User: The site on hepatic lectin-like isoform X1, from Xenia sp. Carnegie-2017, mixes greasy side chains with charged and polar ones. How can a 73-residue minibinder cover the first kind without stranding the second away from water?

The target sequence is: MYKLLFLLCIVVSNFQVNEASRCPYGWTYLRQSCYYFSTTKTTGSKAILECQRMGGYLALPKNLVENNVIYRVAKRKNLQRPFIGLFRNKYNKQFYTMQHALPAFVNWYRGEPNNLGYRENCVQFFPKGKWNDEPCYRSFHYICQRNPCDF

The starting binder is: MLSPEDRETFQQLIALAKKLSEQNGGKNYEPILDFLLYIFLEDVPYRKLKKKYGGKDYDKDYDFKDYDKYYEQ

This is the structural model for those sequences.
């Protein structure tokens, strides 16, 4: 299955075909990036590994436009509070990307992040495209991101 | 103490931390690994509670509804 997805990406790259072919099978091309909207729920730790296994990472919107585009698609696909790629460091309480960098953009829901119970180290989409912190052991949908098969 | 699946996941997280650090010029290995292991270890005892209660998702039936109730508008 996964080798076929990569082969489709390589073929598209070689022939420079239409926009619909710029992402692996099952991924959606949005604003010069490829996104995978999960069909199943899993924990935050497993979602990290699933995105990595598919050649990507948990999606992290870089600005409000990207945020709202991703959220609108997730909402249309009926994803339930999907995990995204921002995480709280338990020691200094700061949020970091998977690369341990500070995020360029955040979109917290009012009153968030609240670290309810001091175990809310994962981040998810909330209603209206806002963000919420959530325990990583809870199971939700997730959104992966990767570079397109660009030339 | 860890199941075979959890040991495999642990190894995958170590490998991921190495990969992410190498992609960042060899920087941040330790904080990346510490984070990945922390969230993984947080997950293990919760899964054991879920298995113990017979596959009726404890957090699906009770905790999930409560959180949704507070944040749905």
């Amino acid at each position: 299955m996964y080798k076929l997805l990569f082969l489709l990406c390589i073929v598209v790259s070689n022939f420079q075909v239409n926009e619909a072919s710029r992402c692996p099978y099952g991924w959606t091309y949005l604003r010069q990036s490829c996104y995978y909207f999960s069909t199943t729920k899993t924990t935050g730790s497993k979602a990290i590994l699933e995105c990595q296994r598919m050649g990507g990472y948990l999606a992290l919107p870089k600005n409000l436009v990207e945020n709202n585009v991703i959220y609108r698609v997730a909402k249309r696909k009926n994803l339930q509070r999907p995990f995204i790629g921002l995480f709280r460091n338990k020691y200094n309480k700061q949020f970091y990307t998977m690369q341990h960098a500070l995020p360029a953009f955040v979109n917290w829901y009012r009153g968030e992040p609240n670290n309810l119970g001091y175990r809310e180290n994962c981040v998810q989409f909330f209603p209206k495209g806002k963000w919420n912190d959530e325990p990583c052991y809870r199971s939700f949908h997730y959104i992966c991101q990767r570079n397109p098969c660009d030339f | 103490m860890l199941s075979p699946e959890d040991r495999e996941t642990f190894q995958q997280l170590i490998a991921l931390a190495k990969k992410l650090s190498e992609q960042n010029g060899g920087k941040n290995y330790e904080p990346i690994l510490d984070f990945l292991l922390y969230i993984f270890l947080e997950d293990v005892p919760y899964r054991k509670l879920k298995k113990k209660y017979g596959g009726k998702d404890y957090d699906k039936d009770y905790d999930f509804k409560d959180y949704d109730k507070y944040y749905e508008q």

Reply: It needs to combine nonpolar packing with suitable polar partners. At the start, its first helix lies against target Leu49, Gln52 and Met98, while its second runs from target His100 past Phe87 to Tyr137. Every structure and binding effect discussed here is computed, not measured. Each mutant is compared with the working design, which is the best so far.

User: Does Asn28Ser + Glu42Ile improve the fit to the target?

Reply: No, predicted binding worsens. Binder Asn28 hydrogen-bonds to the backbone of target Gln99 and touches His100, while binder Glu42 lies against target Arg119 and Tyr137. Serine may fall short of that backbone, and isoleucine offers arginine no opposite charge, but the mutant cannot be placed reliably enough to tell.

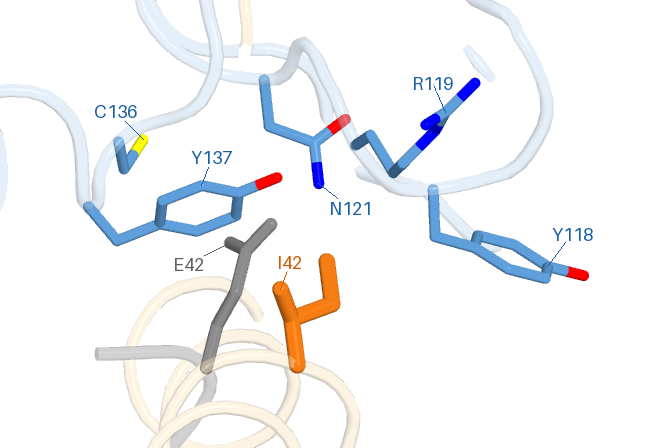
Glu42Ile is shown near target Arg119 and Tyr137, with the old side chain gray, the new one orange and target residues blue. Throughout, dashed lines are the polar contacts of just the one model drawn; a bond that most other predictions lack is treated as absent in the text.

User: Tell me if Thr9His + Leu16Lys compromises binding.

Reply: Yes, it is predicted to. Binder Thr9 grazes target Leu49, and binder Leu16 rests on target Gln52. A ring and a charge may sit poorly there, though the mutant's position is too uncertain to blame either.

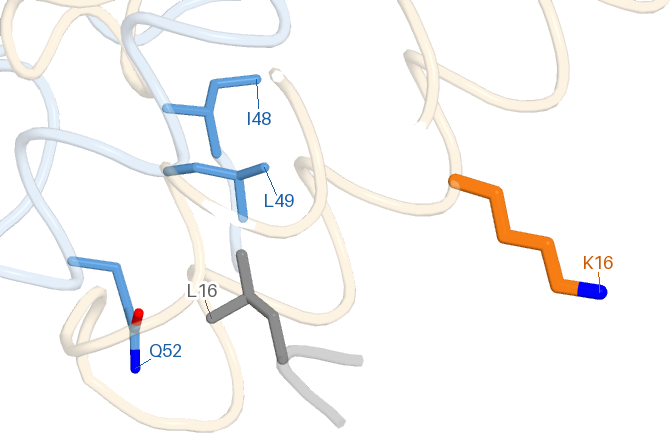
Leu16Lys is overlaid on the earlier pose beside target Ile48, Leu49 and Gln52.

User: Does the Gln12Ile + Tyr38Val mutant hold on as well as before?

Reply: Yes, about as well in the prediction, though its placement is doubtful. Binder Gln12 meets target Leu49, and binder Tyr38 touches target Lys90 and hydrogen-bonds to Asn121. Valine's side chain cannot make that bond, so the contacts don't explain the tie. The starting design stays.

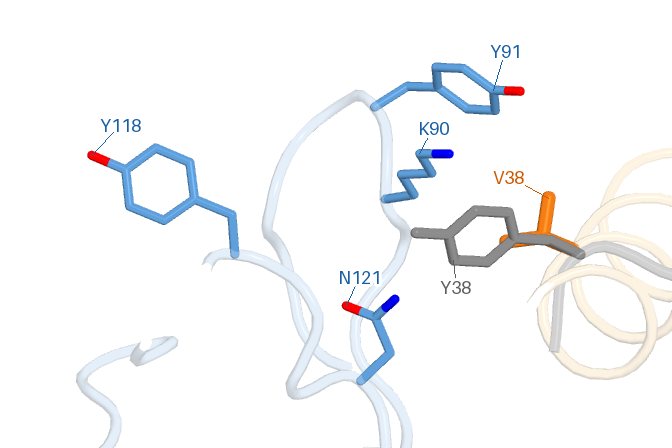
Tyr38Val appears with target Lys90, Tyr91 and Asn121.

User: How would you categorise Asp43Met + Asp59Leu?

Reply: As affinity-reducing, by prediction. Binder Asp43 hydrogen-bonds to target Ser45 beside target Thr43 and Tyr137, and binder Asp59 touches target Arg138. Greasy replacements may deprive those polar groups of partners, but no dependable arrangement emerges for the mutant.

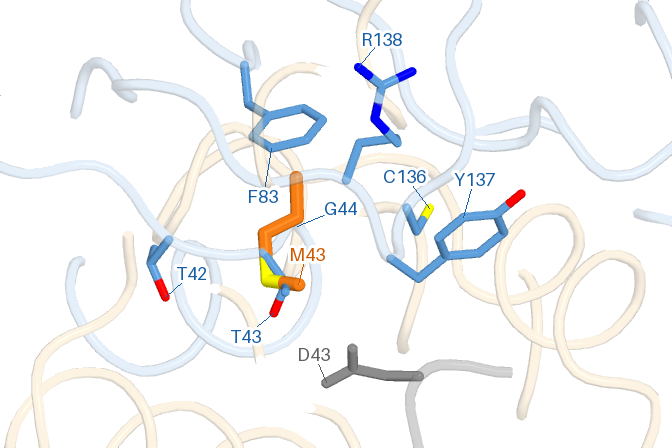
Asp43Met is overlaid on the earlier pose near target Thr43 and Tyr137.

User: Is Phe35Met + Tyr71Ile expected to enhance or reduce affinity?

Reply: It is expected to enhance it, and becomes the working design. Binder Met35 keeps the old ring's contact with target Phe87 and adds Met98, while binder position 71 lets go of target Phe126. The binder shifts, bringing its Ile39 against target Ile48. Flexible methionine may fit this nonpolar patch better, though neither change is tested alone.

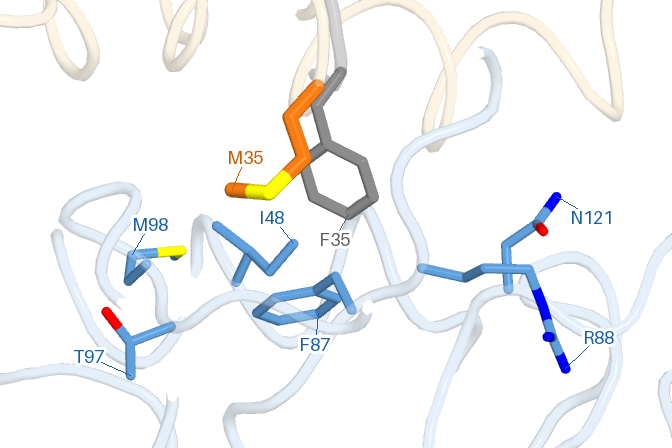
Phe35Met is shown among target Ile48, Phe87 and Met98.

User: Does Leu16Ser + Glu42Gln improve complementarity?

Reply: No, modelled binding is about unchanged, so neither is kept. Binder Ser16 trades packing for a hydrogen bond with target Gln52. Binder position 42, previously just brushing target Arg119 and Tyr137, now hydrogen-bonds to Asn121. The binder also moves and its Leu20 leaves target Met98, perhaps cancelling the polar gains.

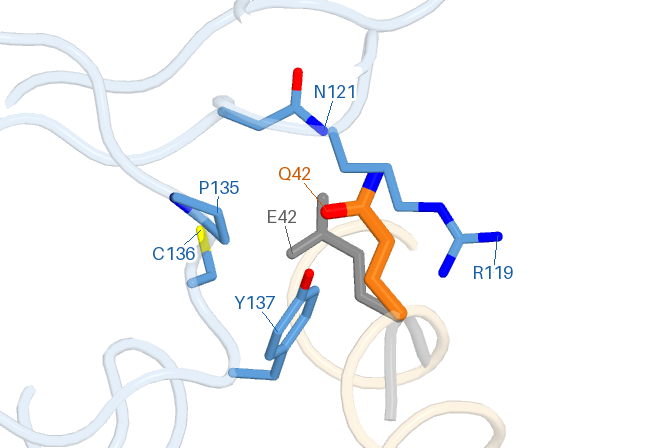
Glu42Gln appears beside target Arg119, Asn121 and Tyr137.

User: Tell me whether Ile32Val + Asp34Trp harms binding.

Reply: No, predicted binding is intact, but no better, so the working design stays. Binder Ile32 presses on target Gln99, whereas the shorter valine only skims Met98 and His100 in a shifted pose. Binder Asp34 hardly reaches target Tyr91, and tryptophan finds no lasting partner, suggesting that this position contributes little.

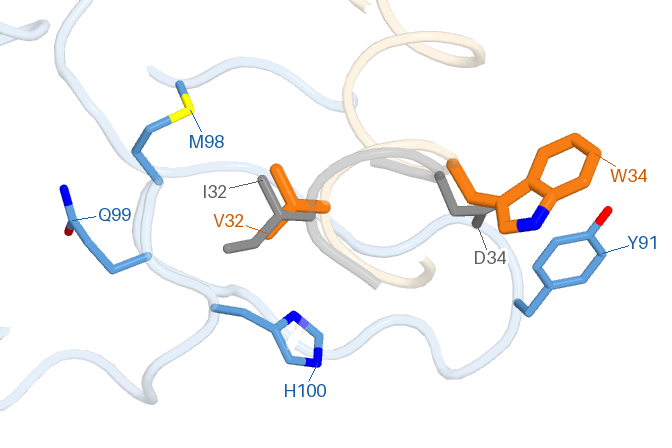
Ile32Val + Asp34Trp is shown with target Tyr91, Met98, Gln99 and His100.

User: Does Glu42Asp + Asp43Thr still hold the target as well?

Reply: Yes, and it is predicted to hold better, so both changes carry forward. The old residues make only glancing contacts. After a shift, binder Asp42 forms a salt bridge and a backbone hydrogen bond with target Arg119, and binder Thr43 nestles against target Thr43 and Tyr137. One well-placed acid plausibly serves better than two loosely engaged ones.

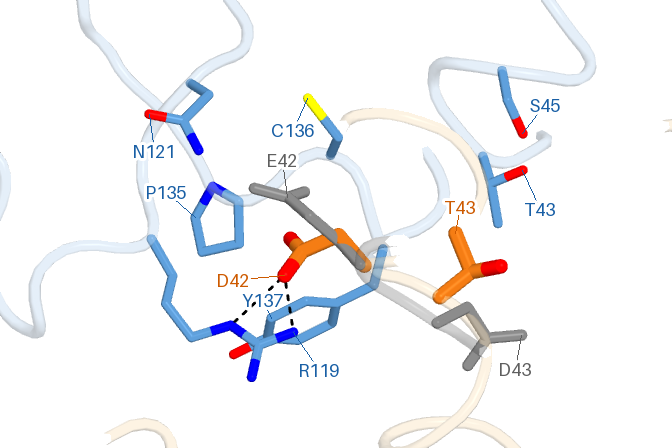
Glu42Asp + Asp43Thr appears with target Thr43, Arg119 and Tyr137.

User: Categorise the binder change Thr43Tyr.

Reply: Strongly affinity-reducing in the prediction. Threonine fits against target Thr43 and Tyr137, whereas the tyrosine mutant has no trustworthy bound position. This single change isolates the cause, and the likely reason is too little room for a large ring.

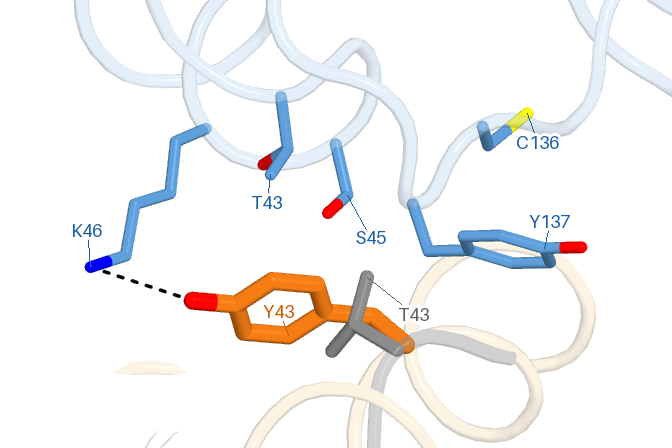
Binder Thr43Tyr is shown near target Thr43, Ser45 and Tyr137.

User: Should Phe64Trp + Tyr67Trp raise or lower affinity?

Reply: It is expected to do neither, and is not kept. Both original rings, on the binder's third helix, lean on target Arg119, while neither tryptophan keeps a stable contact. Those interactions therefore seem dispensable.

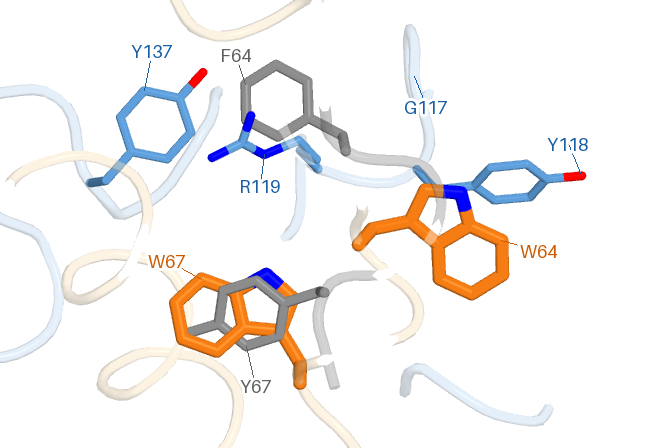
Phe64Trp + Tyr67Trp appears near target Tyr118, Arg119 and Tyr137.

User: Does Leu13Ile + Tyr46Phe make a better interface?

Reply: No, computed binding worsens. Binder position 13 loosens its contact with target Leu49, and binder position 46 moves from target Tyr137 to Arg119. Binder Phe40 also leaves target Ser45. A new hydrogen bond from binder Asp59 to target Tyr137 apparently fails to repay the lost packing.

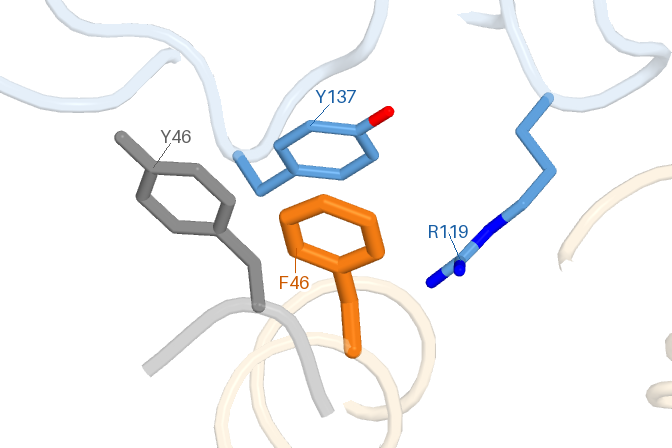
Tyr46Phe is shown with target Arg119 and Tyr137.

User: Tell me if Thr9Ile weakens binding.

Reply: No, predicted binding stays level, and threonine remains. Binder Thr9 only grazes target Leu49, while isoleucine settles against target Lys46. As the pose shifts, binder Tyr38 exchanges its hydrogen bond to target Asn121 for bonds to the backbone of Arg88 and Lys90, and touches Asn89. It looks like an even trade.

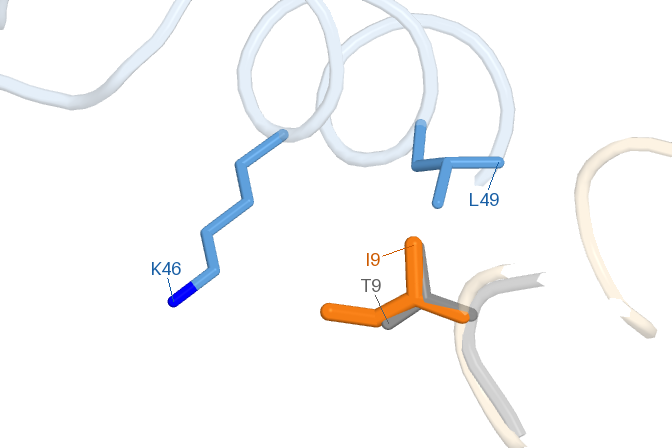
Thr9Ile appears beside target Lys46 and Leu49.

User: Does Glu5Met + Leu16Phe keep the same grip?

Reply: No, it is modelled to hold less well. Binder Glu5 loses its salt bridge to target Lys46, and methionine finds no replacement contact. Binder Phe16 keeps target Gln52 and adds Ile48, but the binder shifts. Despite some gains along its second helix, its Gln12, Leu36 and Thr43 part from target Leu49, Ile48 and Tyr137, respectively. Either lost charge or added bulk could be responsible.

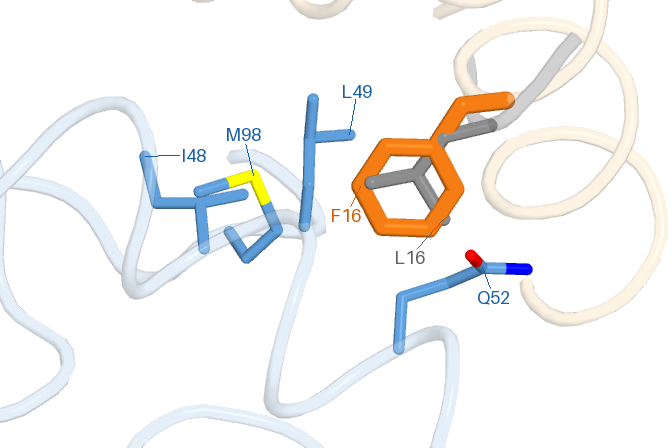
Leu16Phe is shown among target Ile48, Leu49, Gln52 and Met98.

User: Which category fits Gln12Phe + Phe64Trp?

Reply: Affinity-reducing, by a large predicted margin. Binder Gln12 lies on target Leu49 and binder Phe64 on target Arg119, but the mutant's contacts are uncertain. Because Phe64Trp is tolerated alongside Tyr67Trp, suspicion falls on the bulky ring at binder position 12, without proof.

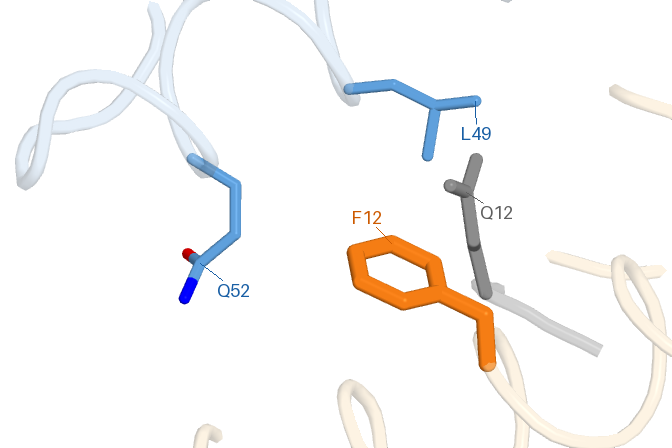
Gln12Phe appears beside target Leu49 and Gln52.

User: Is Phe40Ser + Phe64Tyr expected to be enhancing or reducing?

Reply: It is expected to be sharply reducing. Binder Phe40 covers target Ser45, and binder Phe64 meets target Arg119. Shrinking Phe40 could remove support for the interface or the binder's own fold, but with two changes and no reliable pose, that is conjecture.

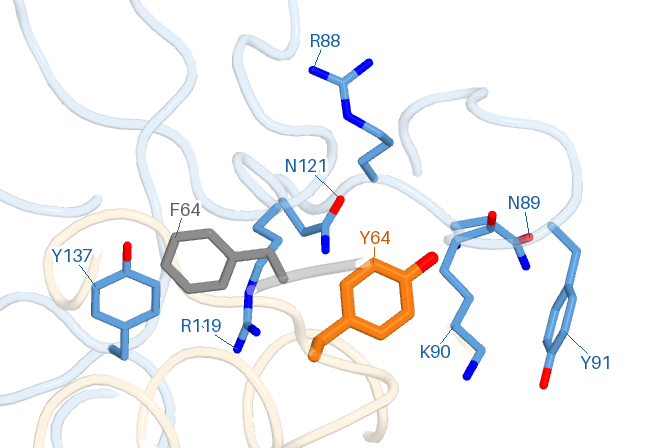
Phe64Tyr is overlaid on the earlier pose near target Lys90, Arg119 and Tyr137.

User: Does Thr43Val + Tyr58Glu improve the binder's fit?

Reply: No, predicted binding worsens. Binder Val43 keeps target Tyr137 but loses target Thr43, while binder position 58 has no persistent contact either way. The salt bridge from binder Glu5 to target Lys46 disappears, as does binder Asp42's backbone bond to target Arg119. Valine is about threonine's size, so the hydroxyl may matter, though Tyr58Glu could act indirectly.

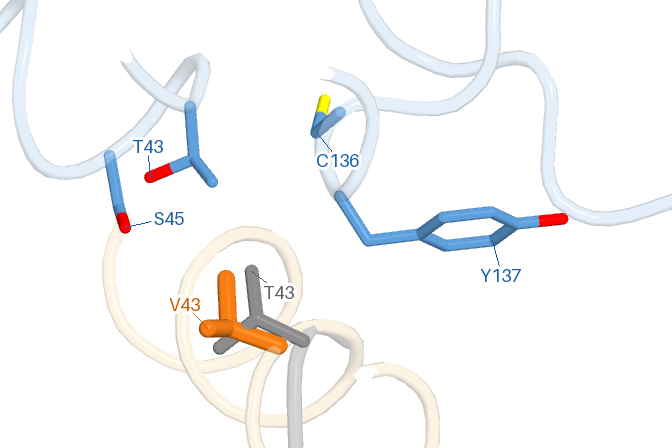
Binder Thr43Val is shown with target Thr43, Ser45 and Tyr137.

User: Tell me if Gln23Glu + Asn24Gln compromises binding.

Reply: It doesn't; it strengthens predicted binding, and both changes join the working design. Neither old residue engages the target consistently. Now binder Glu23 hydrogen-bonds to target Tyr57, and binder Gln24 lies against target Gln99 and bonds to its backbone, perhaps thanks to its extra length. Binder Lys19 also bonds to target Tyr57, and binder Ile32 reaches target His100. These gains seem to outweigh the loss of backbone bonds between binder Asn28 and target Gln99 and between binder Asp42 and target Arg119.

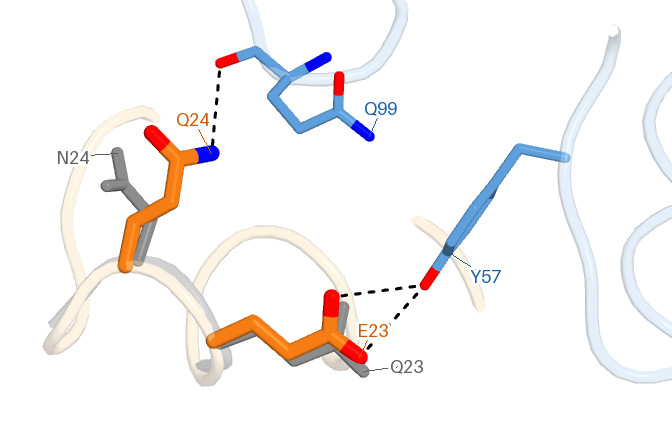
Gln23Glu + Asn24Gln appears with target Tyr57 and Gln99.

User: Does the Pro45Tyr mutant hold on as well as before?

Reply: Yes, and even better by prediction, so it is kept. Binder Pro45 has no regular target contact, and tyrosine only brushes target Arg119, which hardly explains the gain. Proline lacks the backbone hydrogen a helix uses, so replacing it may let the second helix settle. The pose shifts and binder Asn28 regains its bond to target Gln99, while binder Lys19, Tyr38 and Ile39 lose target Tyr57, Asn121 and Ile48, respectively.

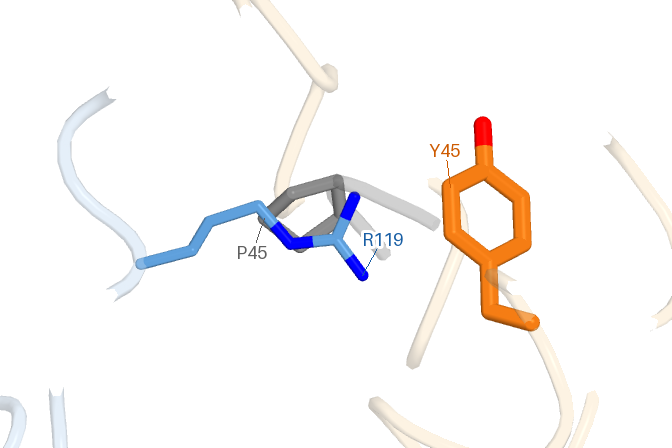
Pro45Tyr is shown near target Arg119, with the old binder overlaid on the new pose.

User: Categorise Thr9Ile on this working design.

Reply: Affinity-neutral again in the prediction, so it is not adopted. Here binder Thr9 hydrogen-bonds to target Lys46. Isoleucine instead rests on target Leu49, and binder Lys19 recovers its bond to target Tyr57. The gains and the loss appear to balance.

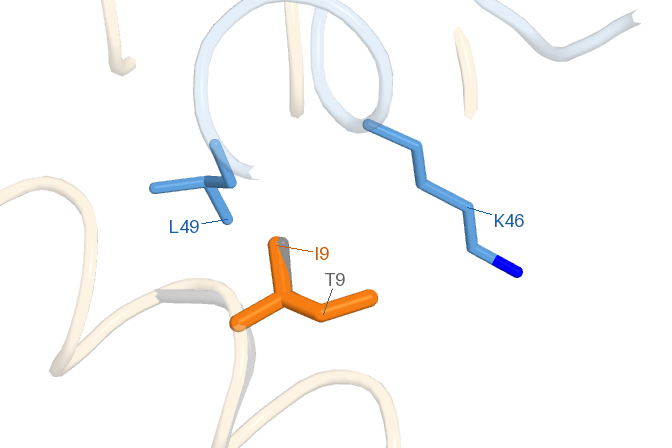
Thr9Ile appears with target Lys46 and Leu49.

User: Which design comes out best overall?

Reply: The one carrying Gln23Glu + Asn24Gln + Phe35Met + Glu42Asp + Asp43Thr + Pro45Tyr + Tyr71Ile. Its predicted binding is far better than the start's, and its interface is modelled with confidence.

Its sequence is: MLSPEDRETFQQLIALAKKLSEEQGGKNYEPILDMLLYIFLDTVYYRKLKKKYGGKDYDKDYDFKDYDKYIEQ

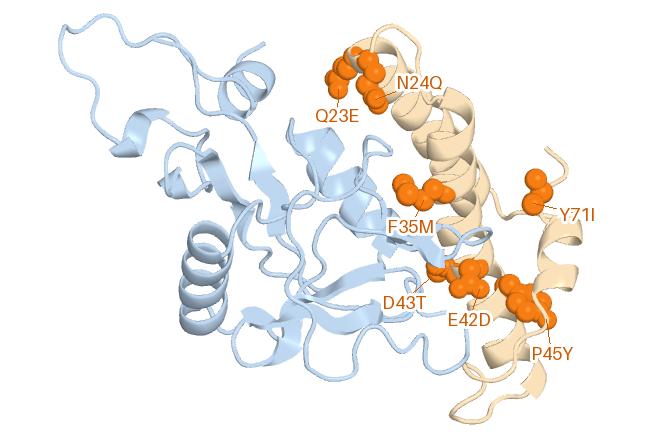
The whole final complex has the target in pale blue and the binder in pale orange, with side chains that differ from the start as orange spheres.

User: What does this target want from a binder?

Reply: The predictions favor a nonpolar centre with well-placed polar groups around it. Binder Met35, Leu36 and Ile39 together cover target Phe87, Ile48, Met98 and Cys136. Binder Leu13, Leu16 and Leu20 line target Leu49, Gln52 and Met98, while binder Phe40 and Tyr46 meet target Ser45 and Tyr137.

At one end, they favor amides at binder positions 24 and 28, bonding to the backbone of target Gln99. At the other, they favor a short acid at binder 42 for target Arg119, a compact threonine at binder 43 against target Thr43 and Tyr137, and tyrosine over proline at binder 45.

The clearest thing to avoid is tyrosine's bulk at binder 43. The predictions also discourage a ring at binder 12, lysine or phenylalanine at 16, and serine at 40, though those warnings come from paired changes and are less certain. Added contacts alone are a poor guide, since the binder often shifts and gives up others in exchange.